Designing an antibody against a DUF1573 domain

How does an antibody grip a surface where acidic side chains lie among hydrophobic ones? Covering a leucine or an aromatic ring is favorable, but burying the aspartate beside it is costly unless a partner replaces the lost water. This site on a DUF1573 domain-containing protein from a Saprospirales bacterium poses that problem.

The target sequence is: MKFISTILAISILLQISNAQTGLDMMKFEYETYNLGPINKGEKREFSYTFTNVGKEDIQIDLVSGCDCTTLDWTRLPIKPSGTGTIEVIFDSTEKEDSESVDIDIYLKNINPKTGHPMFKIIDYSFELVKE

The starting antibody Fv is: VH: EVQLQQSGTVLARPGASVKMSCEASGYDFSWKAYHWVKQRPGQGLEWIGAIYPRYDRTSYIQKFKGKAKLTAVTSTTSVYMELSSLTNEDSAVYYCTLGVTPTTIDYWGQGTLVTVSA VL: EIVLTQSPVTLSVTPGDSVSLSCRASRDVFNILHWFQQTSHESPRLLIKYATTLESGIPSRFSGSGSGTDFTLSINSVETEDFGMYFCQQGDSFPFTFGGGTKLEIK

Predicted starting complex, target first:
Amino acid sequence: MKFISTILAISILLQISNAQTGLDMMKFEYETYNLGPINKGEKREFSYTFTNVGKEDIQIDLVSGCDCTTLDWTRLPIKPSGTGTIEVIFDSTEKEDSESVDIDIYLKNINPKTGHPMFKIIDYSFELVKE
Amino acid sequence: EVQLQQSGTVLARPGASVKMSCEASGYDFSWKAYHWVKQRPGQGLEWIGAIYPRYDRTSYIQKFKGKAKLTAVTSTTSVYMELSSLTNEDSAVYYCTLGVTPTTIDYWGQGTLVTVSA
Amino acid sequence: EIVLTQSPVTLSVTPGDSVSLSCRASRDVFNILHWFQQTSHESPRLLIKYATTLESGIPSRFSGSGSGTDFTLSINSVETEDFGMYFCQQGDSFPFTFGGGTKLEIK
Repeated sequence: MKFISTILAISILLQISNAQTGLDMMKFEYETYNLGPINKGEKREFSYTFTNVGKEDIQIDLVSGCDCTTLDWTRLPIKPSGTGTIEVIFDSTEKEDSESVDIDIYLKNINPKTGHPMFKIIDYSFELVKE
Repeated sequence: EVQLQQSGTVLARPGASVKMSCEASGYDFSWKAYHWVKQRPGQGLEWIGAIYPRYDRTSYIQKFKGKAKLTAVTSTTSVYMELSSLTNEDSAVYYCTLGVTPTTIDYWGQGTLVTVSA
Repeated sequence: EIVLTQSPVTLSVTPGDSVSLSCRASRDVFNILHWFQQTSHESPRLLIKYATTLESGIPSRFSGSGSGTDFTLSINSVETEDFGMYFCQQGDSFPFTFGGGTKLEIK
């Protein structure tokens, strides 16, 4: 009886701990996109979509990337179960090689473990076709 | 009180590199964004880039990509900018700045004057 | 890149005059527009953040208004220490950009 109760309590504590420390409130359909071949000088438009799987409104403070990446995102708070978007225009004009490009997401939401704002990285890649 | 103390005046020759420093005093060094801003004599302000020390994330305007390199050292609460392949166009005052939030520039260092001459 | 256009380029006034400085963004920056003052050979200092919020320690004769693409910095009754350069800056998107500045000078 004590041994069974101890095992059950440990399992419940681990489950509660994971739920309380699972701070990824942004559930993306895809966090990484492969754009495939891009002719140098082309622009490509695409978007990331995410769902708020947390219990508080998501508030994006800043979304940033390279000068090659024009970004727009949902500015209003995203309620629990609501969706938000990050719209991307990739400009390949100044690119010299195939690469992956990071997009940094700064939230106003506070990570309770650190006491500081939450941060997330998403990315896309492309194959540069010269000529 | 947040203070940004920048390194002293640099005299350099074309083609050289310079590394300037910015020591921050205050709380939460690694959790702030640090931006560098260029100002040539009699000209406006030009954003170079930012570093977010906690996540080791850097961003540069395209003009300075490969030209400027931003680094941070948490143990001394310092950020650095290295400029390479100097030309006379690099002669300017360079400001170290701190953003309390990712979208603001709140505090400015005293500036570092760089003079590039043959 | 978001272009910020400041006008006028130069504004000549007498102390006691009230003035307005304009900053126009090439696209919507919401309220994420800040104003800086640079007097003489000193570092810029923050005056107004988020279009309208007066920074602590800045005199109340300074105020900001606007949103979206059109922003105004107002100085009610200019004082002699106010002469210098004024810059707007957008913090909505990297790369951050500054306006070309407005020089406030004594007539």

All structures and binding effects here are computed, not measured, and may be mistaken. Numbering runs sequentially along each chain, and residues without a heavy-chain or light-chain label are the target's.

At the start, heavy-chain R57 in CDR-H2 forms salt bridges with D102 and D104 and lies against F119 and I121. In the same loop, heavy-chain Y52 meets Y106 and heavy-chain Y55 meets F119. CDR-H3 covers D61, L62 and Y106, CDR-H1 reaches H116, and light-chain D92 in CDR-L3 pairs with R75.

1. What happens with heavy-chain R57->Y and light-chain R27->P? Predicted binding is far weaker, and no reliable pose emerges. Tyrosine cannot replace the salt bridges to D102 and D104. Light-chain R27 in CDR-L1 only grazes T70, so the lost bridges seem the likelier cause, although proline could also distort its loop.

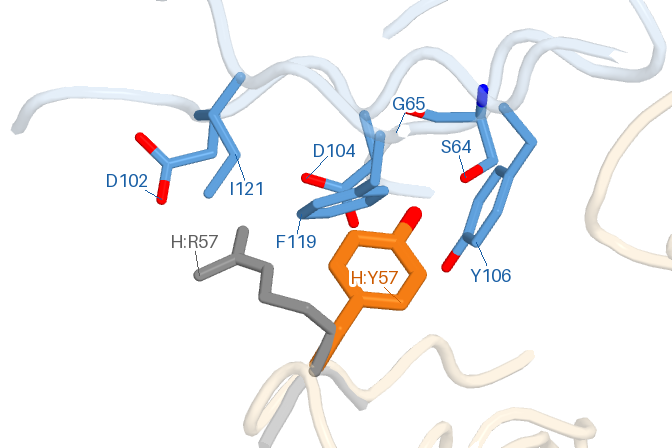
Heavy-chain R57->Y is overlaid on the earlier pose near D102, D104 and F119, with the old side chain gray, the new one orange and target residues blue. These views use one predicted model apiece and draw its polar contacts as dashes; some don't hold up in repeat predictions, and the text doesn't count them.

2. How about heavy-chain Y55->H with light-chain D92->P? The variant scores far below the working design and cannot be placed with confidence. Histidine offers F119 a smaller, more polar ring, while proline removes the charge that pairs with R75. Either could be responsible.

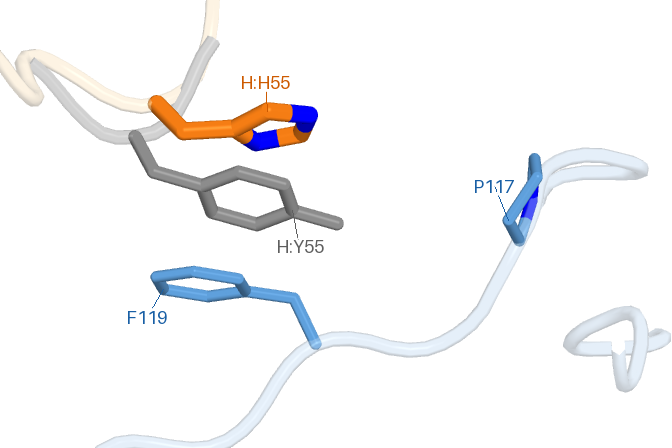
Heavy-chain Y55->H is overlaid on the earlier pose beside P117 and F119.

3. What do heavy-chain W31->Y and R54->E do? This variant is predicted to bind more tightly and becomes the working design. The smaller CDR-H1 ring keeps H116 but gives up T114, and heavy-chain position 54 in CDR-H2 has no lasting contact before or after. Heavy-chain D28 also leaves H116, and heavy-chain T103 leaves D61. These contacts do not explain the gain, and neither change can be credited alone.

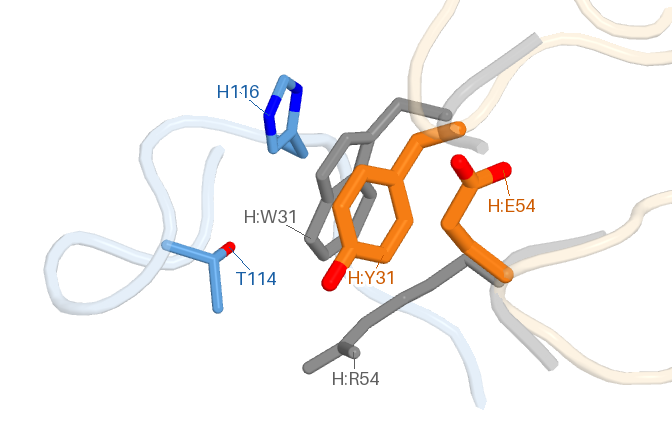
Heavy-chain W31->Y and R54->E are shown with T114 and H116.

4. Where do heavy-chain Y31->S and R57->E lead? Predicted binding is much weaker, with no dependable pose. Serine removes the ring against H116, and glutamate would put a negative charge beside D102 and D104, plausibly turning attraction into repulsion.

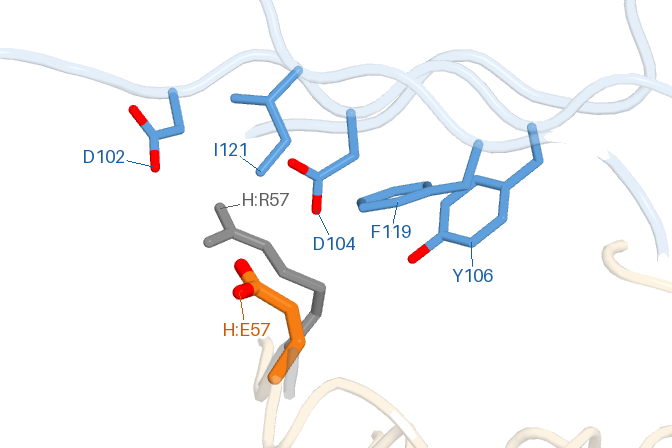
Heavy-chain R57->E is overlaid on the earlier pose near D102, D104 and F119.

5. What comes of heavy-chain Y55->F and T103->E? The pair scores far below the working design, in which heavy-chain Y55 now touches both Y106 and F119 and hydrogen-bonds to the P117 backbone. Phenylalanine keeps the packing but loses that bond. In CDR-H3, glutamate trades threonine's contact with L62 for a salt bridge to K108 and a place against the like-charged D61. Repulsion and the missing hydroxyl may outweigh both that bridge and a new one from heavy-chain K65 to D67.

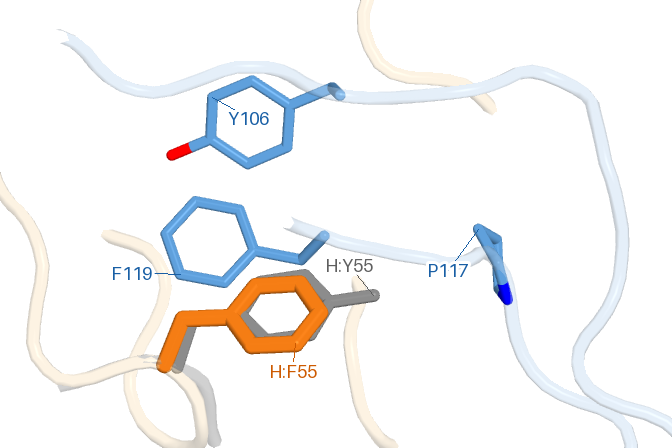
Heavy-chain Y55->F is shown with Y106, P117 and F119.

6. How does heavy-chain R57->M fare with light-chain F94->L? The variant is predicted to bind far more weakly, and its placement is uncertain. Methionine is long enough to pack but has no charge for the aspartates. In CDR-L3, leucine replaces a ring resting on L62 and S64, which may add to the loss.

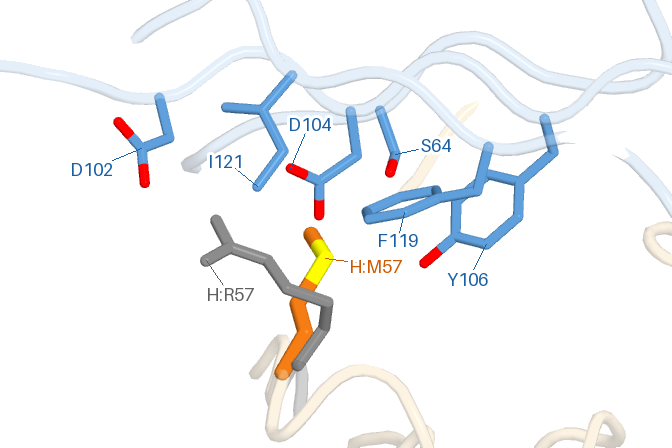
Heavy-chain R57->M is overlaid on the earlier pose near D102, D104, F119 and I121.

7. What if the changes are heavy-chain Y52->R and Y55->A? Predicted binding is far weaker, and no pose is convincing. Both CDR-H2 rings go, along with the hydroxyl that reaches P117. A flexible arginine and a small alanine probably cover Y106 and F119 poorly.

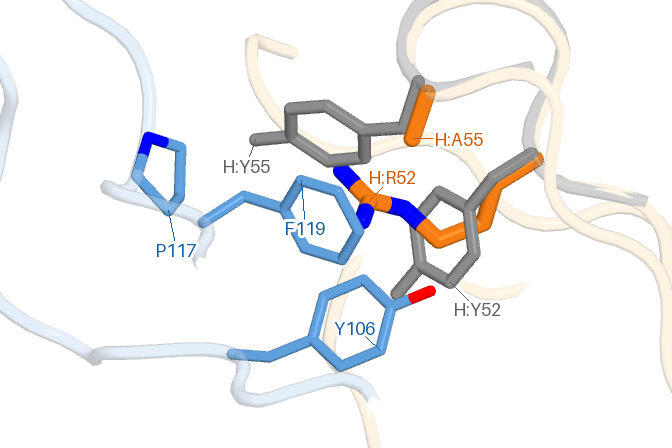
Heavy-chain Y52->R and Y55->A are overlaid on the earlier pose near Y106, P117 and F119.

8. And heavy-chain Y31->R with Y52->R? This variant scores far below the working design, again without a trustworthy pose. The replaced rings rest on H116 and Y106, which suggests that positive charge is no substitute for aromatic packing, even on a site rich in acids.

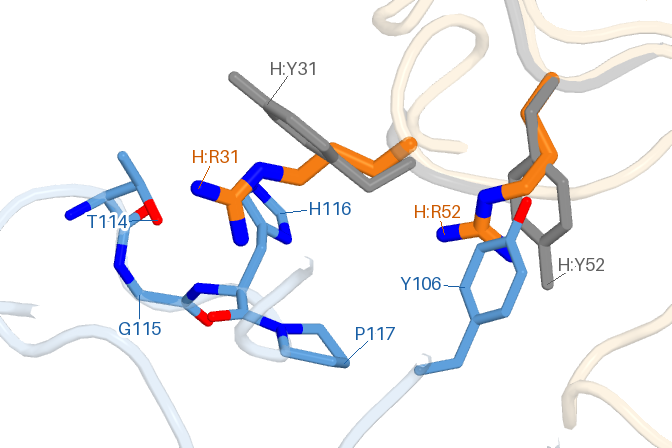
Heavy-chain Y31->R and Y52->R are overlaid on the earlier pose near Y106 and H116.

9. What follows from heavy-chain D28->T and Y52->F? Predicted binding is weaker. Heavy-chain position 28 in CDR-H1 has no stable contact either way, and phenylalanine still meets Y106. Nearby, heavy-chain S30 gains hydrogen bonds to G115 and H116, and heavy-chain Y31 shifts from H116 to P117. Heavy-chain R57 loses packing against D102, as does heavy-chain T103 against L62. The cost may lie in this rearrangement, which either change could cause.

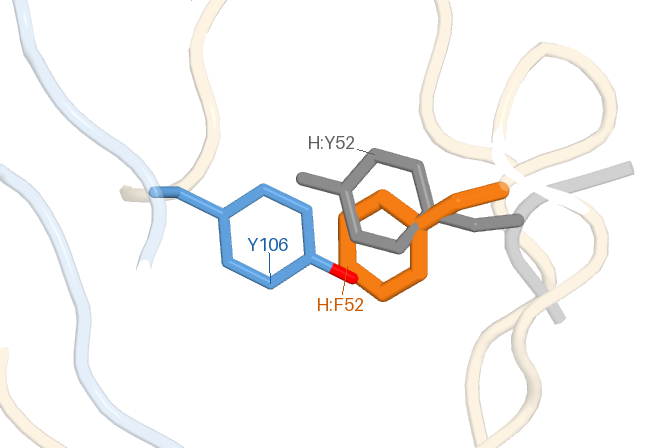
Heavy-chain Y52->F is shown with Y106.

10. How do heavy-chain P102->S and light-chain D92->Y perform? The variant is predicted to bind much more weakly. Serine exchanges proline's packing against D61, L62 and Y106 for hydrogen bonds to D61. Tyrosine replaces the R75 salt bridge with packing there and hydrogen bonds to D72 and R75. Light-chain R27 gains a bridge to D72, while heavy-chain R57 leaves I121 and heavy-chain T103 leaves L62. The new polar contacts apparently fail to repay what is lost.

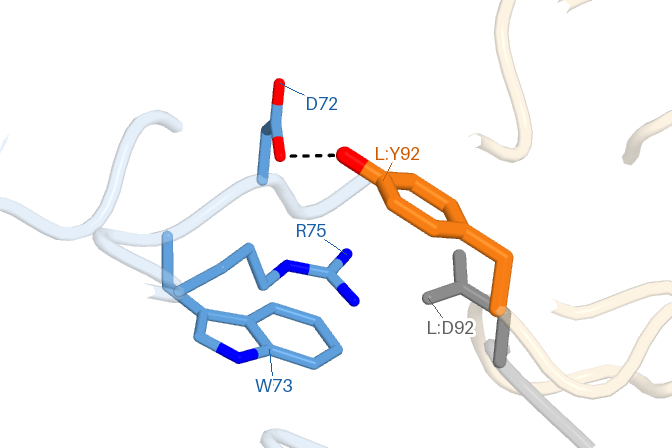
Light-chain D92->Y is shown with D72, W73 and R75.

11. What about heavy-chain R57->H with light-chain D92->V? It scores far below the working design, and the antibody sits differently. Histidine lies against L62 and S64, hydrogen-bonding to the latter, while valine only brushes D72 and R75. Both positions lose their salt bridges, which may be what holds the earlier orientation.

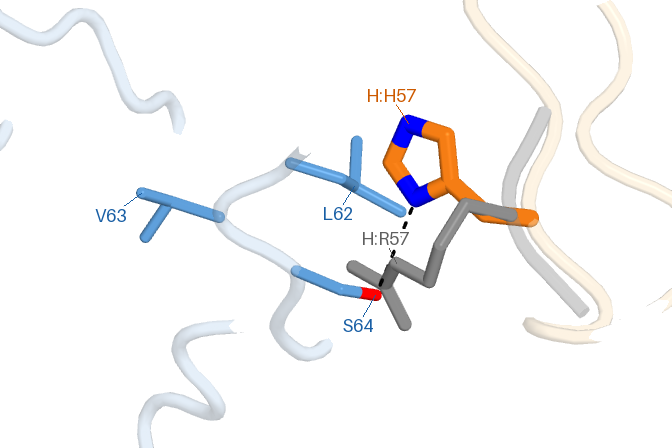
Heavy-chain R57->H is shown near L62, V63 and S64, with the old binder overlaid on the new pose.

12. What is the effect of heavy-chain P102->M and T103->I? Predicted binding is weaker. Methionine keeps L62 and Y106 but loses D61, and isoleucine meets D61 where threonine meets L62. Heavy-chain Y55 loses Y106 and its bond to P117, and heavy-chain R57 loses packing against D102. Extra bulk in CDR-H3 may be disturbing CDR-H2.

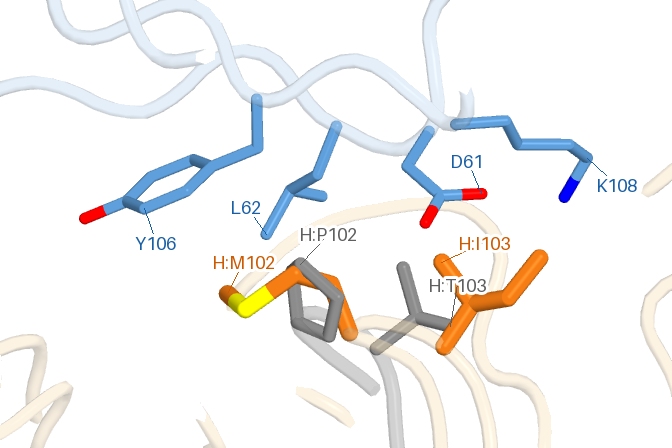
Heavy-chain P102->M and T103->I are shown with D61, L62, Y106 and K108.

13. How do heavy-chain D28->T and Y55->K turn out? The variant scores far below the working design and has no reliable placement. Heavy-chain D28 makes no steady contact, and variant 9 holds a pose with the same threonine. Suspicion therefore falls on lysine, which removes the ring against Y106 and F119 and the hydroxyl bonded to P117.

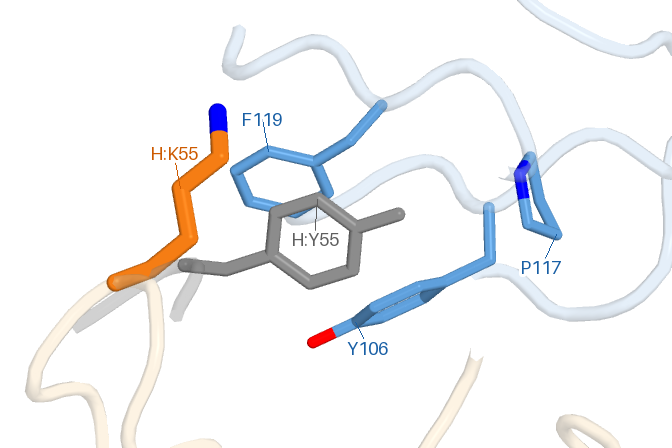
Heavy-chain Y55->K is overlaid on the earlier pose near Y106, P117 and F119.

14. What happens with heavy-chain A33->F and light-chain F30->Y? Predicted binding is stronger, and both changes enter the working design. In CDR-H1, alanine has no steady contact, whereas phenylalanine reaches L62 and Y106. In CDR-L1, either ring rests on R75. Heavy-chain K65 gains a salt bridge to D67, although heavy-chain Y55 loses Y106 and heavy-chain R57 loses packing against D102 and I121. Better hydrophobic coverage is a plausible explanation, but neither change is tested alone.

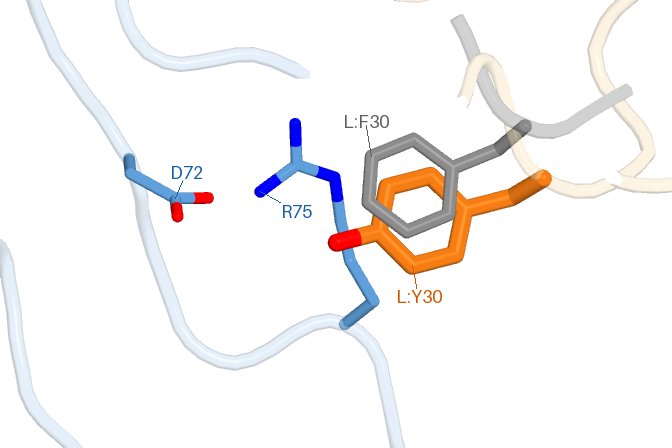
Light-chain F30->Y is shown with D72 and R75.

Variant 14 is the best overall and scores far above the start, with a confidently modelled interface. It carries heavy-chain W31->Y, A33->F and R54->E, plus light-chain F30->Y.

Its sequence is: VH: EVQLQQSGTVLARPGASVKMSCEASGYDFSYKFYHWVKQRPGQGLEWIGAIYPEYDRTSYIQKFKGKAKLTAVTSTTSVYMELSSLTNEDSAVYYCTLGVTPTTIDYWGQGTLVTVSA VL: EIVLTQSPVTLSVTPGDSVSLSCRASRDVYNILHWFQQTSHESPRLLIKYATTLESGIPSRFSGSGSGTDFTLSINSVETEDFGMYFCQQGDSFPFTFGGGTKLEIK

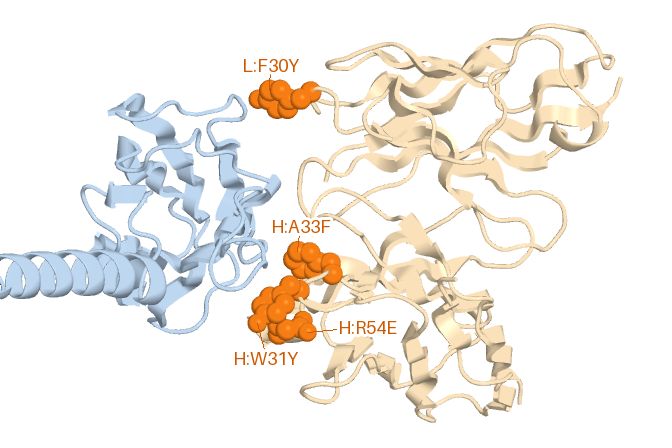
The final complex shows the target in pale blue and the binder in pale orange, with side chains that differ from the start as orange spheres.

So what does this target want? The predictions favor hydrophobic packing flanked by matched charges. Heavy-chain F33, Y52 and P102, with light-chain F94, lay rings over the patch formed by L62 and Y106. Tyrosines at heavy-chain positions 31 and 55 meet H116 and F119, respectively. Heavy-chain R57 supplies positive charge for D102 and D104, and heavy-chain K65 in the framework does so for D67. The target's R75 takes an acid, light-chain D92, and an aromatic neighbor, light-chain Y30.

Because the changes come in pairs, advice about single positions remains an inference. Still, the predictions argue against giving up the salt bridges of heavy-chain R57 or light-chain D92, swapping the CDR-H2 tyrosines for small or charged residues, replacing heavy-chain P102, or setting an acid beside the target's D61.